# Minibinder substitutions against ferredoxin-thioredoxin reductase

The target is the catalytic chain of chloroplastic ferredoxin-thioredoxin reductase.

Target sequence: MKALQASIAYSFPISSPAASPRRFSRVIRAQADPSDKSMEVMRKFSEQFCRKSDTYFCVDKSVTAVVIKGLADHRDTLGAPLCPCRHYDDKEAEAKQGFWNCPCVPMRERKECHCMLFLTPDNDFAGKEQTITLDEIREVTSNM

Starting minibinder: DEEAEDLFYDLVFPGGLYVFNFKSAEEFIEAAREKIRSNPKYRKLFSSRIIERIREIAKEYLQ

A model of the two together, with the target as the first chain:
């Protein structure tokens, strides 16, 4: 009864690791929970790029789902799908410049996707799928 | 509408009109008109219906 609310929640709110990923992660994850519109836009975008570039999603759908969520989050927060797998000193400047907006220049020119979102068929991690549904994205990321 | 969607993605990916690098759907459409006009493969698809559908898709990406 008292053990969860004892002193941890109040004595140290900034270090709260979220009482559970579902509940307190929402406060911390507010900017990491993309809108449904951005999720669908980036999901469709990714599927179409696979089809047009003869690339495939990773054998591990969780990789694909996490990256699509990151792109959607950046669409919401930056107005552009800046690659979610890199560190940037100034995300807004990078999103405006566009080099790392998906599909980034390395992917366009050399088919090098550092997120492992778009994999060429000869890549050991390339799966057989060029599609992923919103339900699949939500399912595979619900335990994270 | 499938024709317009397929043309949109042909313009974006092999055509190099990466929609997120444009500041507006109107700017994207101006570039698209020129690319469609200059490519015989797409000339037949240069209709107001197709262009309006492509504008709608671009707006979805750019909000």
């Amino acid at each position: 009864m008292k053990a969860l609310q004892a002193s941890i929640a109040y004595s140290f709110p900034i270090s709260s690791p979220a009482a559970s990923p579902r509940r307190f992660s929402r406060v911390i994850r507010a900017q990491a929970d993309p809108s449904d519109k951005s999720m669908e836009v980036m999901r469709k975008f990714s599927e179409q790029f696979c089809r047009k570039s003869d690339t495939y999603f990773c054998v591990d759908k969780s990789v694909t789902a996490v990256v699509i969520k990151g792109l959607a989050d950046h669409r919401d927060t930056l107005g552009a799908p800046l690659c979610p797998c890199r560190h940037y000193d100034d995300k807004e400047a990078e999103a405006k410049q566009g080099f790392w907006n998906c599909p980034c220049v390395p992917m366009r020119e050399r088919k090098e996707c550092h997120c492992m979102l778009f994999l060429t068929p000869d890549n050991d991690f390339a799966g057989k799928e060029q599609t992923i549904t919103l339900d699949e994205i939500r399912e595979v990321t619900s335990n994270m | 509408d499938e024709e317009a969607e397929d043309l949109f993605y042909d313009l974006v990916f092999p055509g190099g009109l990466y929609v997120f690098n444009f500041k507006s759907a109107e700017e994207f459409i101006e570039a698209a008109r020129e690319k469609i006009r200059s490519n015989p493969k797409y000339r037949k698809l240069f209709s107001s219906r197709i262009i309006e559908r492509i504008r709608e898709i671009a707006k979805e990406y750019l909000q």

All structures and binding outcomes described here are computed predictions, not measurements.

## Y9W and E60Y

The variant combining Y9W and E60Y ranks far higher than the starting design and becomes the parent. In the binder's first helix, W9 keeps the tyrosine's packing on target Q48 and K52 and also reaches F45. In the fourth helix, E60 had a backbone hydrogen bond to target R75, whereas Y60 packs on K37, V41 and K44. Both larger rings plausibly bury more surface, but this variant cannot divide the credit. Elsewhere, binder F20 gains target V41, and binder D6 loses its salt bridge to K52.

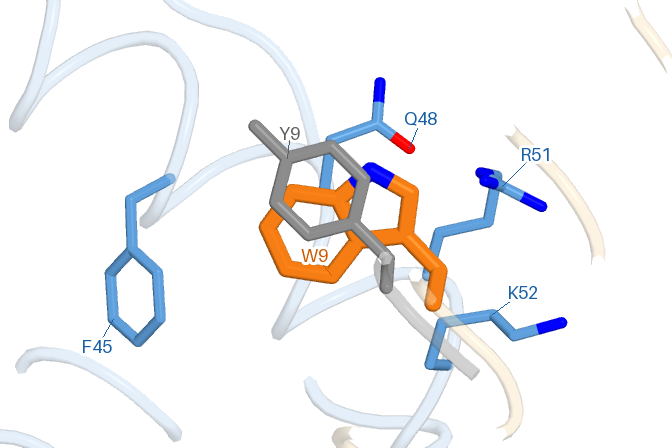
Y9W beside target F45, Q48, R51 and K52, with the old side chain in gray, the new one in orange and target residues in blue. Throughout, dashed lines are the polar contacts of just the one model drawn; the text follows the consensus of the predictions, so the two can differ.

## F20Y

F20Y ranks lower than the parent and is dropped. From a binder loop, F20 lies against target V41, M42, F45 and P81; of these, tyrosine keeps only F45 and P81. The added hydroxyl probably suits this nonpolar patch poorly. Salt bridges from binder E5 and D6 to target K44 and K52 appear, evidently without compensating.

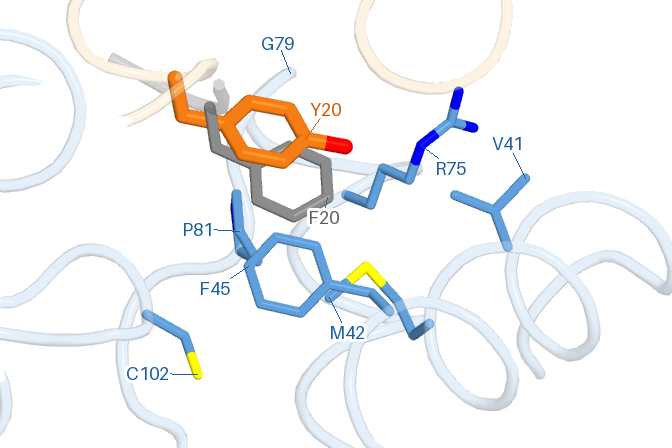
F20Y with target V41, M42, F45 and P81.

## F13K

With F13K the design ranks far lower, and the parent stays. F13, in the binder's first helix, packs on target F49, K52 and S53. The lysine variant has no reliably predicted binding arrangement, so its contacts cannot be read. A likely cause is the loss of aromatic packing, compounded by a positive charge near target K52.

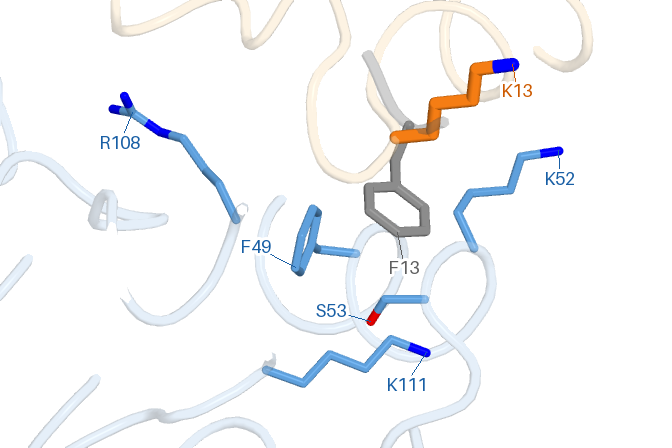
F13K laid onto the parent's pose, near target F49, K52 and S53.

## Y61F

Y61F ranks about level with the parent and is not kept. At this position in the binder's fourth helix, either ring packs on target V41 and F45, and the backbone hydrogen bond to R75 persists. The hydroxyl therefore seems dispensable.

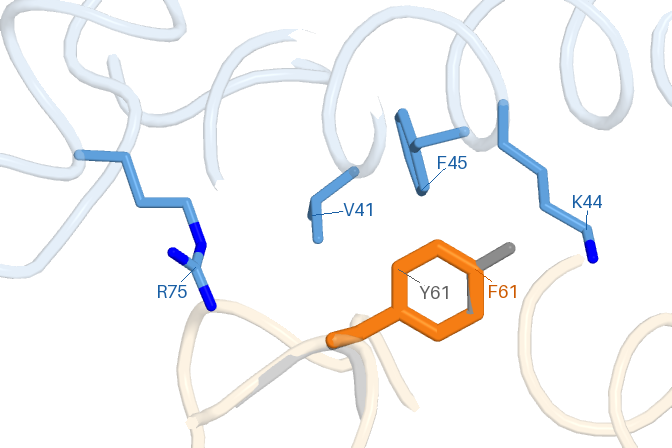
Y61F with target V41, K44, F45 and R75.

## Q63N

Shortening the binder's last residue with Q63N leaves the ranking essentially unchanged, and Q63 stays. Both amides only graze target K37 and R75, so there is little to gain or lose.

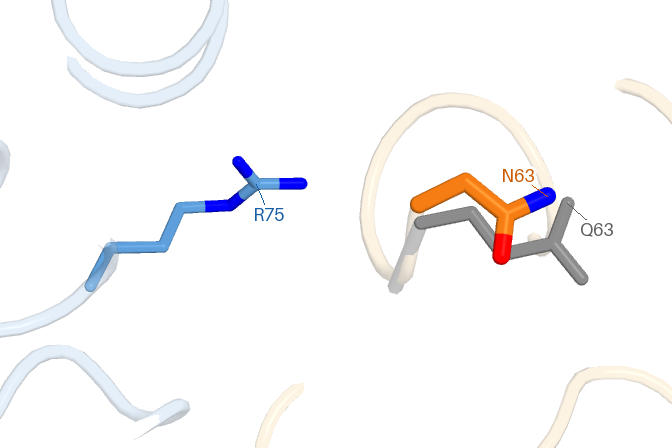
Q63N near target R75.

## N21K

The N21K variant ranks about the same as the parent and is set aside. N21, in the binder's loop, hydrogen-bonds to target N101, while lysine finds no lasting partner. That bond apparently adds little, perhaps because water can satisfy the same groups.

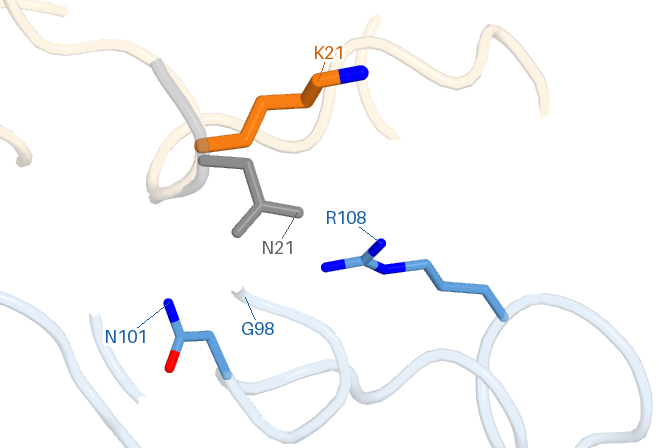
N21K near target G98, N101 and R108.

## D6E

D6E ranks higher and is carried forward. In the parent, D6 on the binder's first helix has no stable contact with the target, but glutamate forms salt bridges to target R51 and K52. Aspartate reached these residues in the starting design, so the extra methylene probably restores a pairing that the shorter side chain could no longer hold.

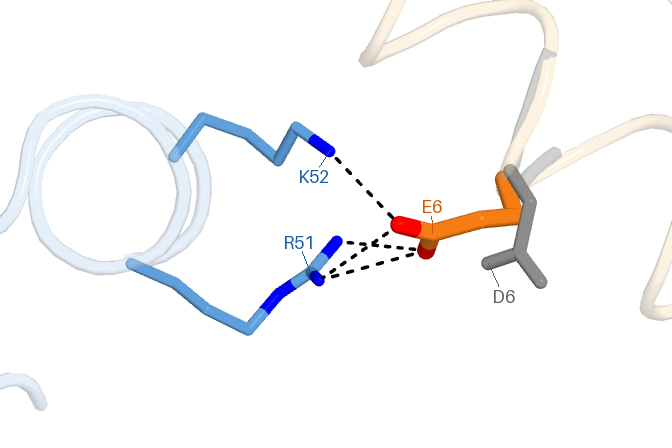
D6E with target R51 and K52.

## D10N

D10N makes no appreciable difference to the ranking, so the parent keeps D10. One helical turn from binder E6, the salt bridge to target K52 becomes a hydrogen bond. A neutral polar partner seems sufficient here, possibly because E6 already pairs with that lysine's charge.

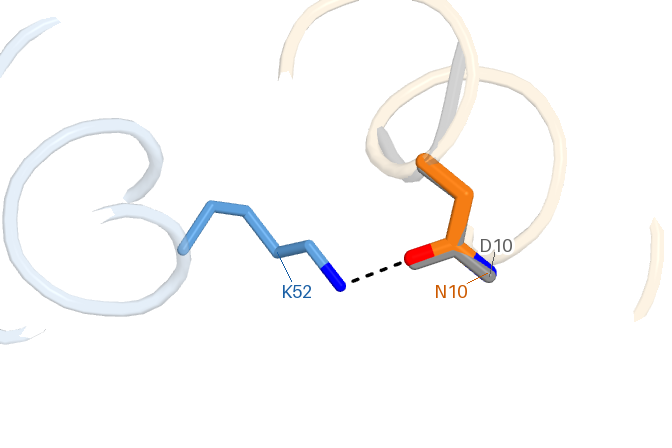
D10N with target K52.

## L62F

The design ranks far lower with L62F, which is discarded. Leucine and phenylalanine alike, late in the binder's fourth helix, only brush target R75. Nearby, binder Y60 trades packing on target K37 for a backbone hydrogen bond. These small changes do not explain so large a drop; the ring may disturb the binder's own packing.

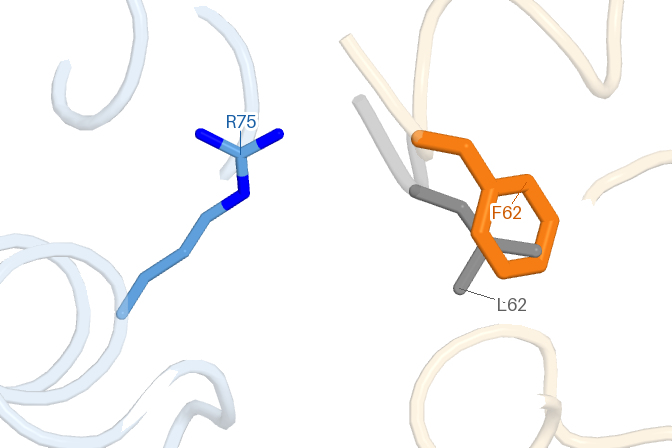
L62F near target R75.

## E6T and F20L

Together, E6T and F20L rank lower, and neither is kept. Threonine, short and uncharged, gives up the salt bridges to target R51 and K52. Leucine still packs on target M42, F45 and P81 but misses V41. Binder Y18 and V19 pick up packing on target F49 and F45, respectively, apparently without making up the deficit. Either substitution could be responsible.

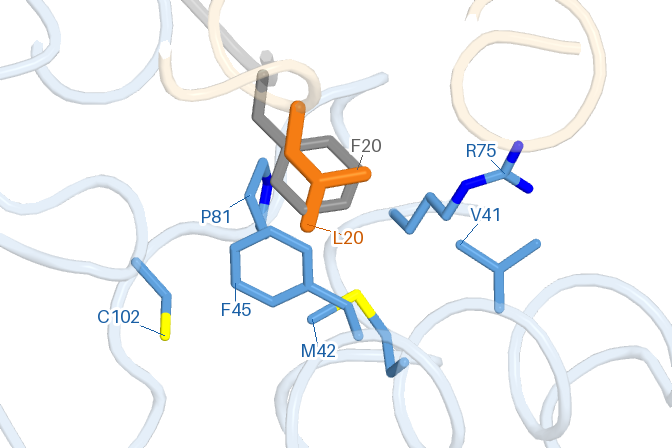
F20L, from the variant also carrying E6T, with target V41, M42, F45 and P81.

## P14F

P14F ranks higher, giving a new parent. The proline, in the binder's first helix, has no persistent target contact, whereas phenylalanine packs on target K52, whose long aliphatic stem suits a ring. Neighboring binder F13 leaves target S53 and gains F45, Q48 and P103, although binder Y18 and Y60 lose packing on P103 and K37, respectively. The benefit may come from the new ring, from the reseating of F13 or from freeing the backbone of proline's constraint.

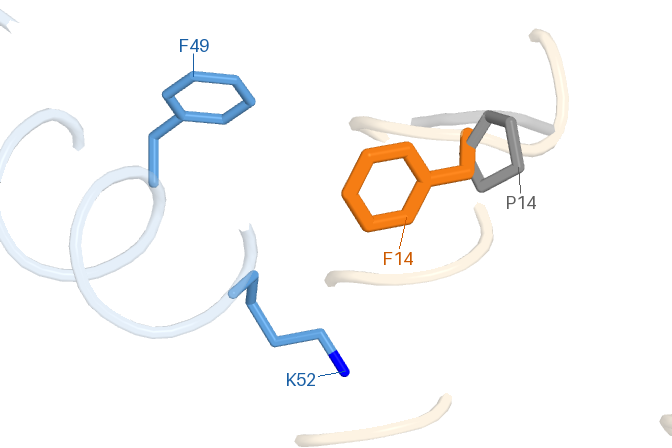
P14F with target F49 and K52, the old binder laid onto the new pose.

## F20L

On its own in this parent, F20L ranks far lower and is not adopted. Binder F20 now spans target V41, M42, F45, A80 and P81, and leucine loses V41 and A80. Binder Y18 also shifts toward target P103, giving up packing on P81 and N101 and its hydrogen bond to the C102 backbone. Since leucine is hydrophobic too, the patch seems to need the breadth of a flat ring, which may also help position the binder's loop.

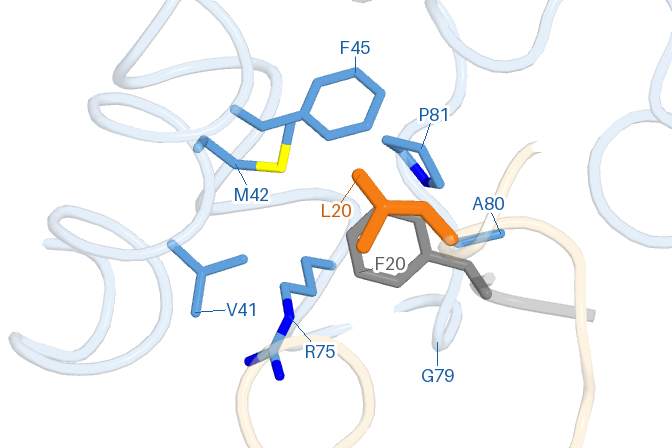
F20L with target V41, M42, F45, A80 and P81.

## Y60R

Y60R ranks far below the parent, which is retained. Binder Y60 packs on target V41 and K44 and has a backbone hydrogen bond to K37; arginine makes only glancing contact with K37 and V41. Binder F20 also loses target A80, and binder Y61 loses F45. A flexible cation probably replaces the ring poorly and is repelled by the target's flanking lysines.

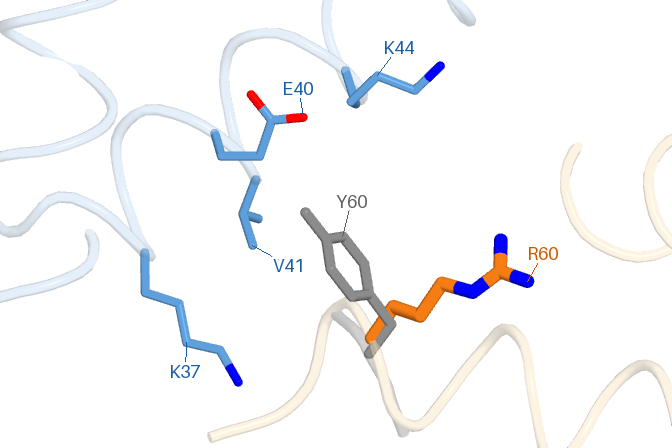
Y60R with target K37, E40, V41 and K44.

## Y18Q and Y61E

Pairing Y18Q with Y61E yields a variant that ranks far lower, and both tyrosines stay. In the binder's loop, Y18 packs on target P81, N101 and C102 and hydrogen-bonds to the C102 backbone, while glutamine merely skims N101 and C102. Binder E61 keeps the backbone hydrogen bond to target R75 but loses the packing on V41 and F45. Lost aromatic surface is the likely cause, though the share of each position is unknown.

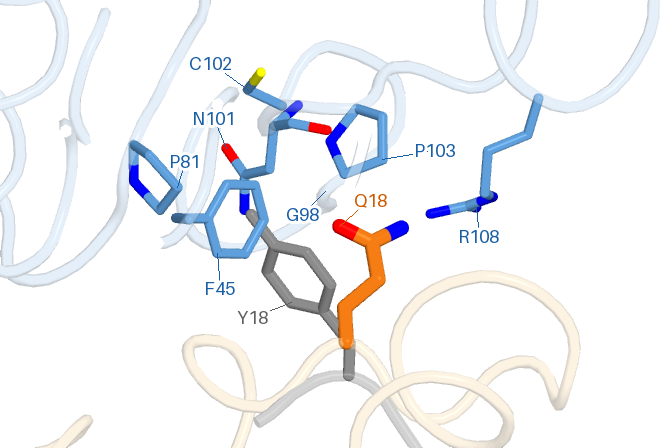
Y18Q, from the variant also carrying Y61E, with target P81, N101, C102 and P103.

## I29V and Y60E

The variant with I29V and Y60E ranks lower and is left behind. Position 29, in the binder's second helix, has no regular target contact with either side chain. Binder E60 keeps the backbone hydrogen bond to target K37 and forms a salt bridge with K44, but lacks the tyrosine's packing on V41 and K44. The drop is milder than with Y60R, as might be expected of an acid among lysines. The ring still seems preferable, although an effect of I29V on the binder's fold cannot be excluded.

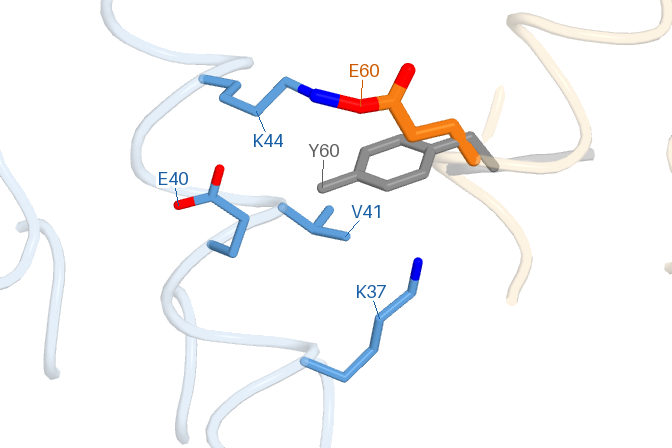
Y60E, from the variant also carrying I29V, with target K37, E40, V41 and K44.

## V12D

V12D ranks far lower, leaving the parent in place. Valine, in the binder's first helix, is only lightly in touch with target F45 and R108, and aspartate holds no contact. Binder F13 loses target P103, and binder Y18 loses packing on P81 and N101. A charge beside this aromatic cluster may unsettle the helix and loop that present those rings.

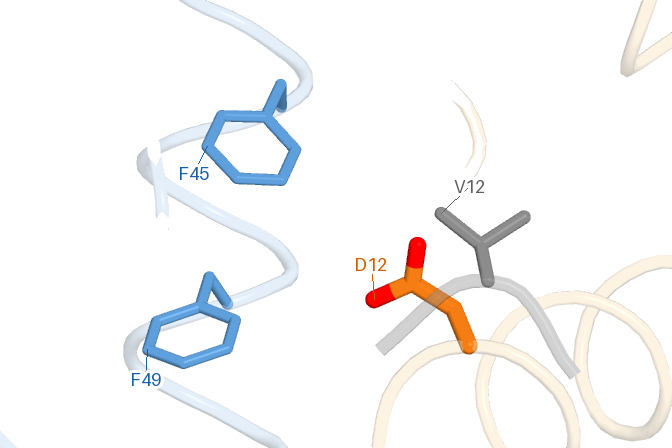
V12D near target F45 and F49.

## The final design

The best design is the last parent, carrying D6E, Y9W, P14F and E60Y. It ranks far higher than the start, and its interface is predicted with confidence.

Final sequence: DEEAEELFWDLVFFGGLYVFNFKSAEEFIEAAREKIRSNPKYRKLFSSRIIERIREIAKYYLQ

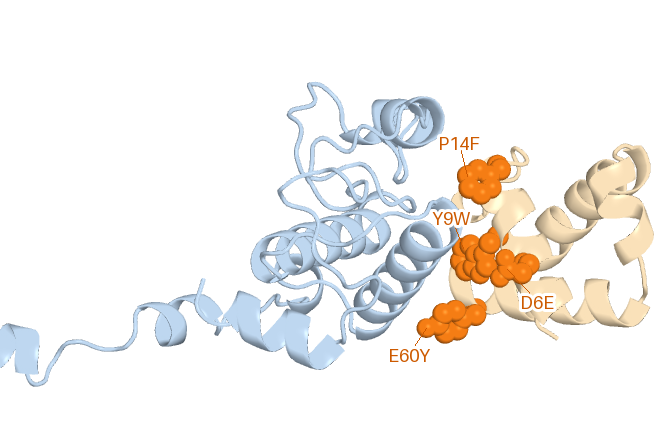
The final complex, with the target in pale blue, the binder in pale orange and side chains that differ from the start as orange spheres.

## What this target wants

The predictions favor aromatic side chains over the target surface around F45. Binder W9 and F13 cover target F45, Q48 and K52, with F13 extending to F49 and P103 and F14 adding packing on K52. At binder position 20, phenylalanine suits the patch from target V41 to P81 better than tyrosine or leucine. Binder Y60 and either tyrosine or phenylalanine at 61 cover target V41, while binder Y18 lies along the target loop at N101 and C102. The individual contributions of W9, Y18 and the ring at 61 remain untested.

At the basic edge formed by target R51 and K52, the predictions favor glutamate at binder position 6, with either aspartate or asparagine at 10. Binder positions 21 and 63 tolerate the polar substitutions tried.

The predictions disfavor positive charge in place of the binder's rings at 13 and 60, aspartate at 12 and phenylalanine at 62. The results at 12 and 62 suggest that a residue with little target contact can still matter greatly, perhaps by holding the interface rings in place.